# Minibinder variants against universal stress protein UspA

The target is universal stress protein UspA from Bacillota.

Target sequence: MEINKILVGFDGSPSSRKALEYAKELSNKLNSSVTVLTVVRLPDFSQSMDEVEETIEEAQRKIEPLHQEIRETGLKEGMKIATEIVHGHPAEKLISYAKENGFDLIIVGTRGLGGFKKLVIGSVAQKVVSYSAIPVLTVKDGR

Starting binder sequence: MEDVKYISDEELERKIEVAKEAGLDSAEIYLPEIGITIRSYVDFDDPEDIEAFKKLVRIVIEARQ

Predicted starting complex, target first:
Amino acid sequence: MEINKILVGFDGSPSSRKALEYAKELSNKLNSSVTVLTVVRLPDFSQSMDEVEETIEEAQRKIEPLHQEIRETGLKEGMKIATEIVHGHPAEKLISYAKENGFDLIIVGTRGLGGFKKLVIGSVAQKVVSYSAIPVLTVKDGR
Amino acid sequence: MEDVKYISDEELERKIEVAKEAGLDSAEIYLPEIGITIRSYVDFDDPEDIEAFKKLVRIVIEARQ
Repeated sequence: MEINKILVGFDGSPSSRKALEYAKELSNKLNSSVTVLTVVRLPDFSQSMDEVEETIEEAQRKIEPLHQEIRETGLKEGMKIATEIVHGHPAEKLISYAKENGFDLIIVGTRGLGGFKKLVIGSVAQKVVSYSAIPVLTVKDGR
Repeated sequence: MEDVKYISDEELERKIEVAKEAGLDSAEIYLPEIGITIRSYVDFDDPEDIEAFKKLVRIVIEARQ
């Protein structure tokens, strides 16, 4: 088993930030590439294409500064980190993106921004763990 | 934590054997000291696939040193 390409699911949550830090540690040890993927959730029920496009554009404006910070910080640490913004259902998109682009490992935080603190694992992480064909690491945001 | 392994070789082997005996298609190792869970599909009839999973676990542990 070789780990050459690492995909990190990132939504800005504390656990996703820890997942990214861990991915950077692995990348340094394994000389692996790191790609950060943020999935903009599509509305379950949308009335028009204009509403869908506005949702995507607003999310991209909020996400791009986070991705820029990730890329800049990575460069200061001697590491080129790729970042991507896609849209869809987060768990399904993480899994399909990893498969379609030949990733060897997915790393996600245990909870997203909308997760309840009493839950051990959020629904996105649980689905990725359950359905991913490639190895998955989940990373907790605290002790 | 220079010399802490988080899981012994014997315990890792036992957890893999439990997964095989339960008829699972994957192995899962939780390392509470570092807050990481490692899950991978494993063909338990293939010794090389089992060894690859054990190696992944050790790589994850060593990355934290």

All structures here are predicted, and every change in binding is computed from those structures rather than measured.

## 1. E28R

E28, on the binder's first strand, only grazes target V129. If we introduce E28R, we see steady predicted binding, so the parent sequence stands. Arginine makes the same marginal contact, and binder A63 picks up target E25. Position 28 is probably too peripheral for its charge to matter much.

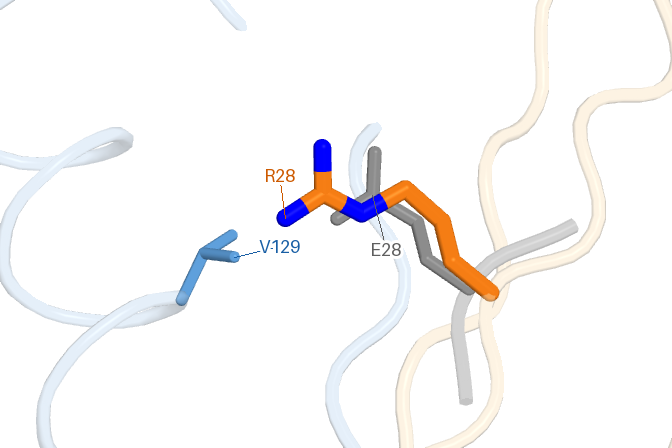
E28R beside target V129, with the old side chain gray, the new one orange and target residues blue. Each close-up shows one of several predicted models, with close polar atoms joined by dashes; the text goes by what most predictions agree on, which may be fewer bonds.

## 2. I36K

Binder I36, on the second strand, rests against target Y22. Summed up briefly, the prediction for I36K is much worse, and we keep isoleucine. The variant has no reliable docked arrangement to inspect, but a charged side chain plausibly suits this aromatic surface poorly.

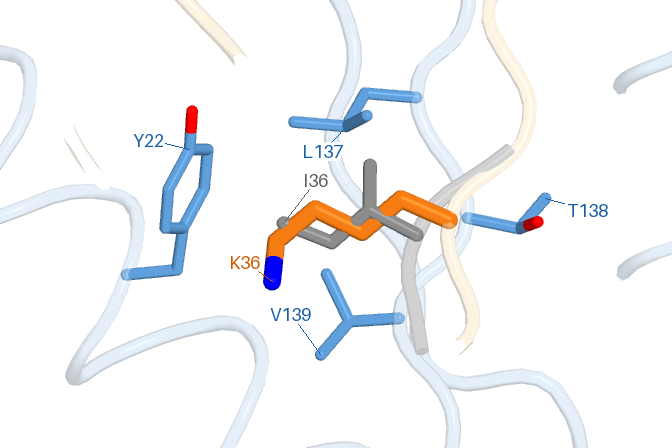
I36K with target Y22, L137, T138 and V139.

## 3. K55E

K55, on the binder's second helix, has no persistent target contact. In silico, the K55E variant's affinity improves over the parent sequence, and the mutation is carried forward. Glutamate lies against target M1 and hydrogen-bonds to its backbone, which may help secure the target's N-terminus.

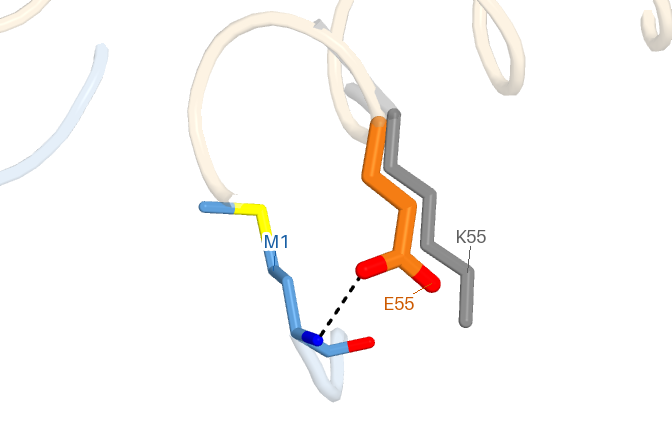
K55E with target M1.

## 4. G35D+E62Q

Binder G35, on the second strand, shares a backbone hydrogen bond with target K140, while E62 on the second helix brushes target K29. Applied to the parent sequence, G35D+E62Q is predicted to disfavor binding and is dropped.

D35 keeps the backbone bond, contacts K140 and forms a salt bridge with target K18; Q62 still brushes K29. However, binder Y30 loses its hydrogen bond to K140. That loss may outweigh the salt bridge, though neither mutation is tested alone.

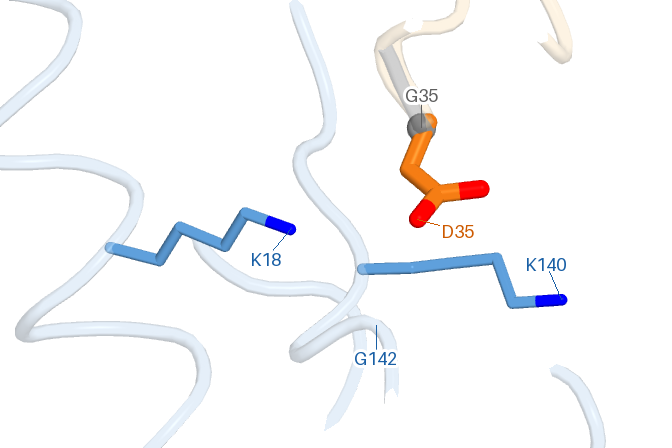
G35D with target K18, K140 and G142.

## 5. L56M+E62D

On the binder's second helix, L56 sits against target M1 and P135, and E62 just reaches target K29. In the L56M+E62D variant, the modelled interaction is weakened, so neither mutation stays. Both new residues keep the same partners, and the contacts do not explain the decline.

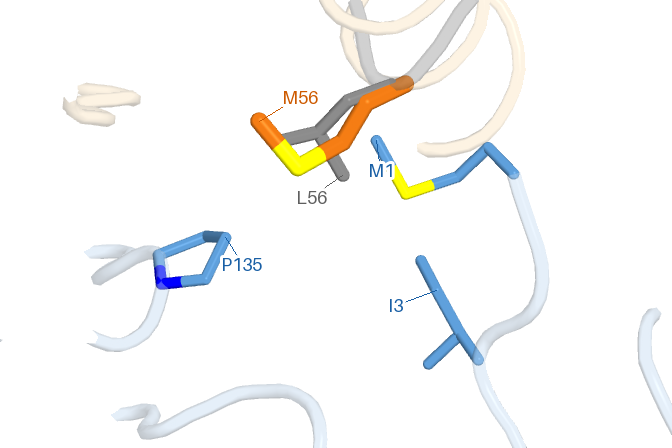
L56M with target M1, I3 and P135.

## 6. Y30W+V60M

Y30, on the binder's first strand, lies against target K140 and hydrogen-bonds to it. V60, on its second helix, contacts target Y22 and L137, with a backbone hydrogen bond to Y22. Y30W+V60M sends predicted binding far below that of the parent sequence, and we discard it.

W30 has no stable contact, and M60 trades Y22 for target L26 while keeping L137. Either lost hydrogen bond could contribute.

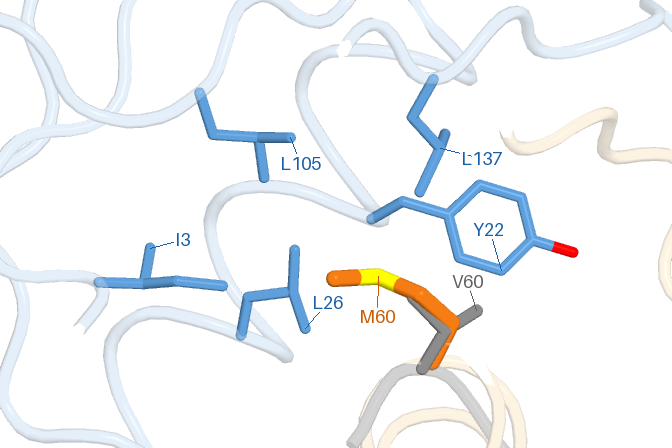
V60M with target I3, Y22, L26, L105 and L137.

## 7. E55Y

Binder E55 contacts target M1 and hydrogen-bonds to its backbone. If we introduce E55Y, computed binding holds about steady, and glutamate stays. Tyrosine only skims M1, which suggests that the hydrogen bond is dispensable.

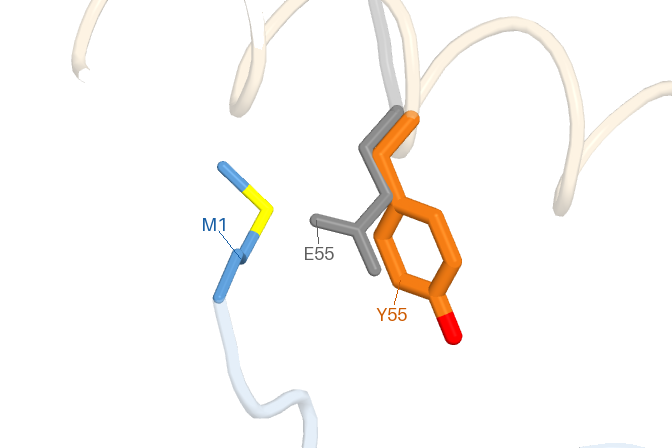
E55Y with target M1.

## 8. D3N+T37I

D3 lies in a binder loop without a regular target partner, while T37 on the second strand pairs backbone to backbone with target T138. The predicted verdict on D3N+T37I is far worse, and the pair is set aside. N3 remains unengaged and I37 keeps the pairing, so the contacts offer no explanation.

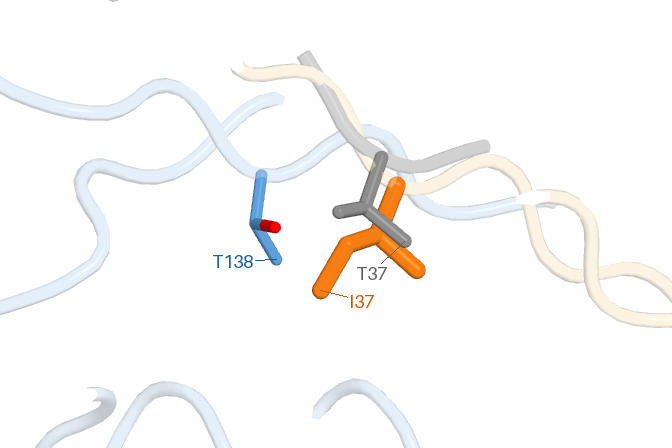
T37I with target T138.

## 9. T37I

Here binder T37, with its backbone bond to target T138, changes alone. In silico, the T37I variant's affinity declines relative to the parent sequence, so threonine remains. The backbone bond survives, hinting that threonine's hydroxyl or smaller size matters. The steeper fall in the previous variant suggests that D3N adds a cost there.

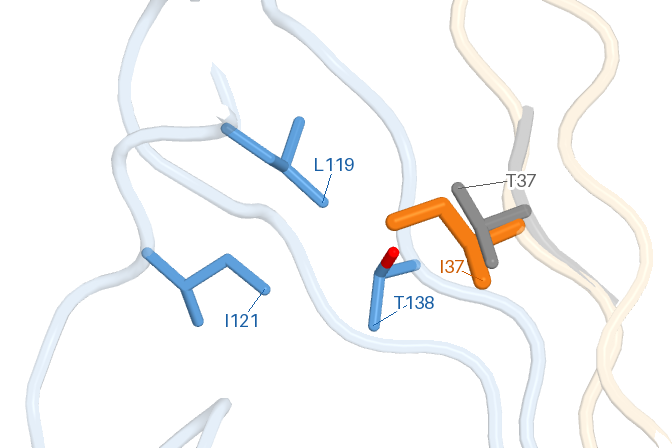
T37I with target L119, I121 and T138.

## 10. I38L

Binder I38, on the second strand, leans on target L137. Applied to the parent sequence, I38L disfavors binding in the model and is not retained. Leucine still touches L137. The cost may come from losing beta branching, which generally suits a strand.

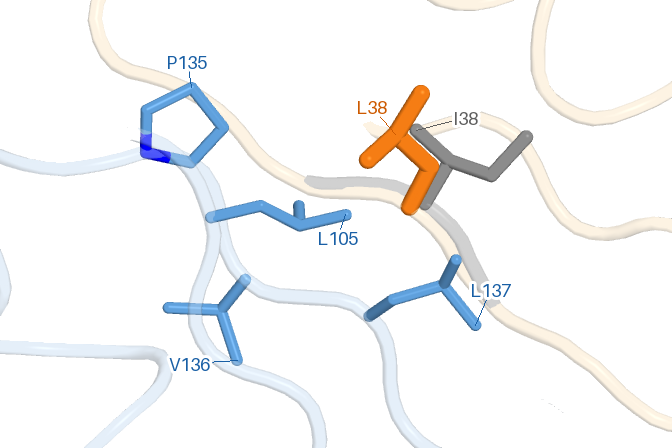
I38L with target L105, P135, V136 and L137.

## 11. E55L

Binder E55 has both packing and a hydrogen bond with target M1. In the E55L variant, the predicted interaction is weakened, and we keep glutamate. Leucine preserves only the packing. Since tyrosine is tolerated without that bond, this position may simply prefer an acidic or neutral polar tip.

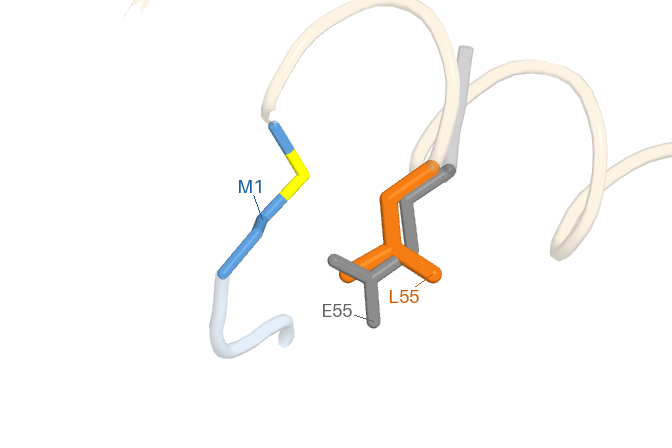
E55L with target M1.

## 12. Y41F

Y41, on the binder's second strand, hydrogen-bonds to the backbone of target S130 and lies over S132 and A133. With Y41F on the binder, computed binding is flat against the parent sequence, which stays unchanged. Phenylalanine keeps the packing without the hydrogen bond, and binder I59 gains contact with target I3. The hydroxyl apparently contributes little.

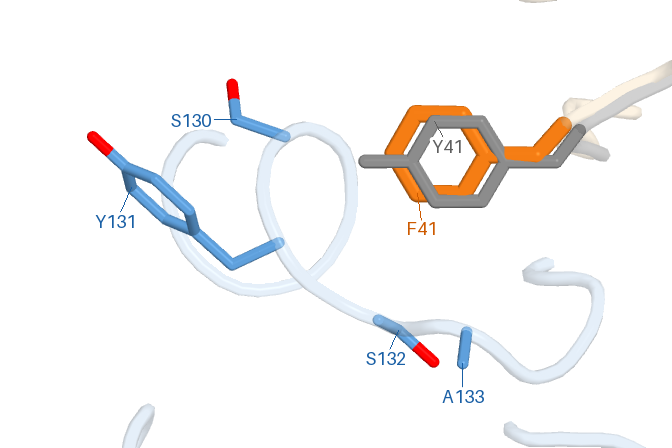
Y41F with target S130, Y131, S132 and A133.

## 13. L56F

Binder L56 nestles against target M1 and P135. If we introduce L56F, we see looser predicted binding, so leucine stays. The ring keeps both partners and also reaches target I3, L105 and L137. Meanwhile, binder A63 gains target K29 and binder Y41 loses target S132. The extra bulk may shift how the binder sits, giving more contact but a poorer fit.

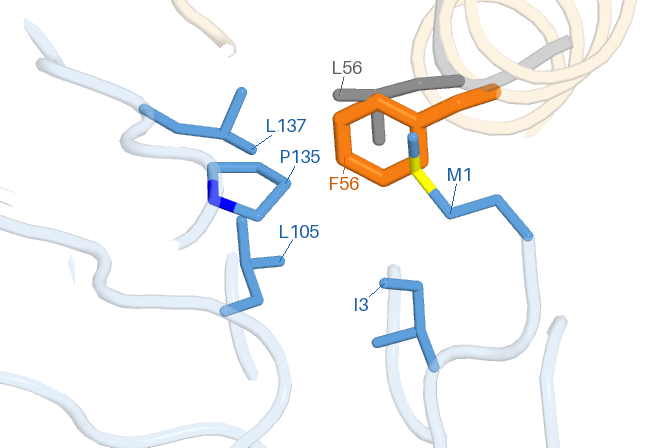
L56F with target M1, I3, L105, P135 and L137.

## 14. Y41P

Binder Y41 covers target S132 and A133 and bonds to the S130 backbone. In a word, the prediction for Y41P is better, and it joins the parent sequence. Proline gives up the hydrogen bond and settles against target A133 and I134. Its compact ring may fit this loop more closely, or its rigidity may steady the binder's backbone.

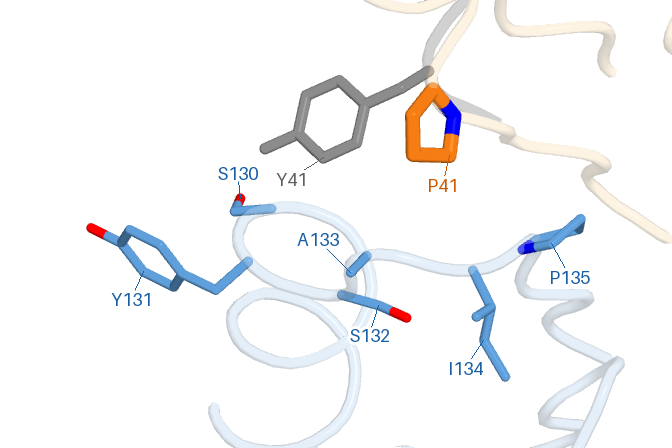
Y41P with target S130, Y131, S132, A133, I134 and P135.

## 15. V4L+R39N

V4, in a binder loop, makes no lasting target contact. R39, on the second strand, touches target V129, hydrogen-bonds to its backbone and pairs backbones with target V136. In silico, the V4L+R39N variant's affinity improves over the parent sequence, and both mutations are kept.

L4 remains unengaged. N39 retains the V129 packing and V136 pairing but loses the bond to V129, and binder I36 loses a contact with target L137. These contacts do not account for the gain, and neither mutation can be credited alone.

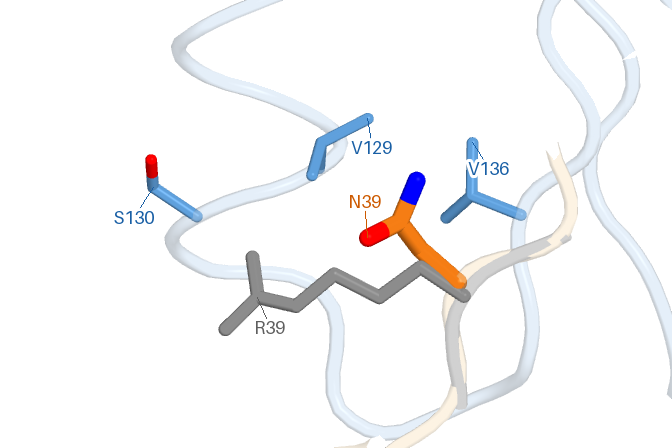
R39N with target V129, S130 and V136.

## 16. D9L+I38V

D9, on the binder's first helix, has no consistent target partner, while binder I38 rests on target L137. D9L+I38V puts predicted binding up against the parent sequence, and both are carried forward.

L9 finds no partner either, and V38 still meets L137. Binder Y30 gains packing with target K140, binder I36 reaches target V139, and binder N39 adds a hydrogen bond to the target V136 backbone. Valine, smaller but still beta-branched, may let the strand seat more closely, though D9L could also contribute.

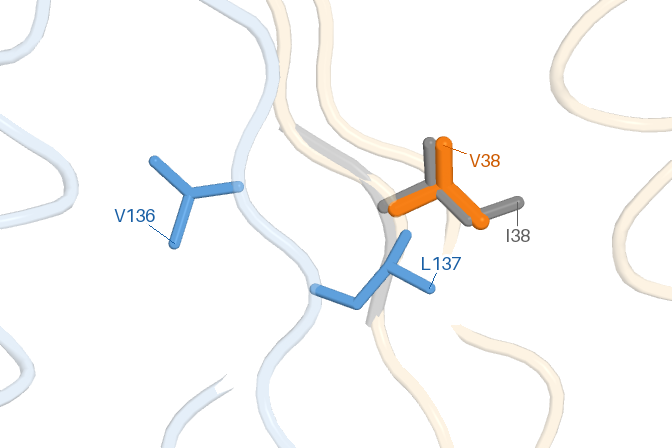
I38V with target V136 and L137.

## What this target wants from a binder

The best design combines V4L+D9L+I38V+R39N+Y41P+K55E, and its predicted binding is far better than that of the start, with a confidently modelled interface.

Final binder sequence: MEDLKYISLEELERKIEVAKEAGLDSAEIYLPEIGITVNSPVDFDDPEDIEAFKELVRIVIEARQ

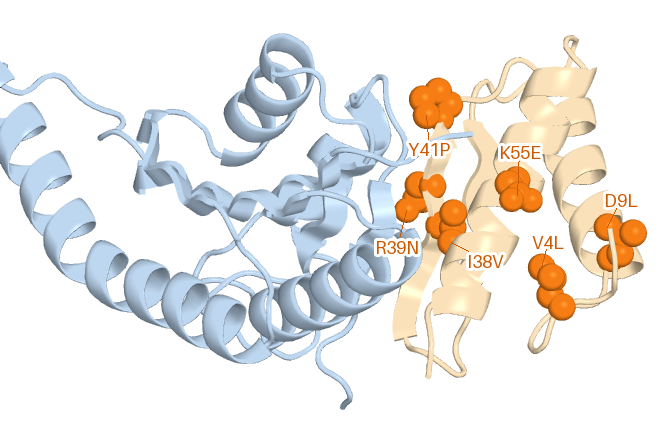
The final complex, with the target pale blue, the binder pale orange and side chains that differ from the start as orange spheres.

The predictions favor a binder strand whose positions 35, 37 and 39 pair with the backbone of target K140, T138 and V136. Along it, they favor glycine at 35, hydrophobic isoleucine at 36 against target Y22, threonine at 37, a beta-branched side chain at 38 against target L137, and proline at 41 against target A133 and I134. Binder V38 and N39 are supported only as members of double mutations. On the neighboring strand, binder Y30 holds target K140.

On the second helix, the favored design uses aliphatic L56, I59, V60 and A63 to cover target M1, I3, Y22, L26, L30, P135 and L137, with glutamate or tyrosine at binder position 55. Just beyond, binder R64 forms a salt bridge with target E25.

The predictions argue most strongly against I36K, Y30W+V60M and D3N+T37I. They also disfavor T37I alone, I38L, E55L, L56F, G35D+E62Q and L56M+E62D. Overall, they appear to reward a close fit along the paired strand more than added bulk or extra contacts.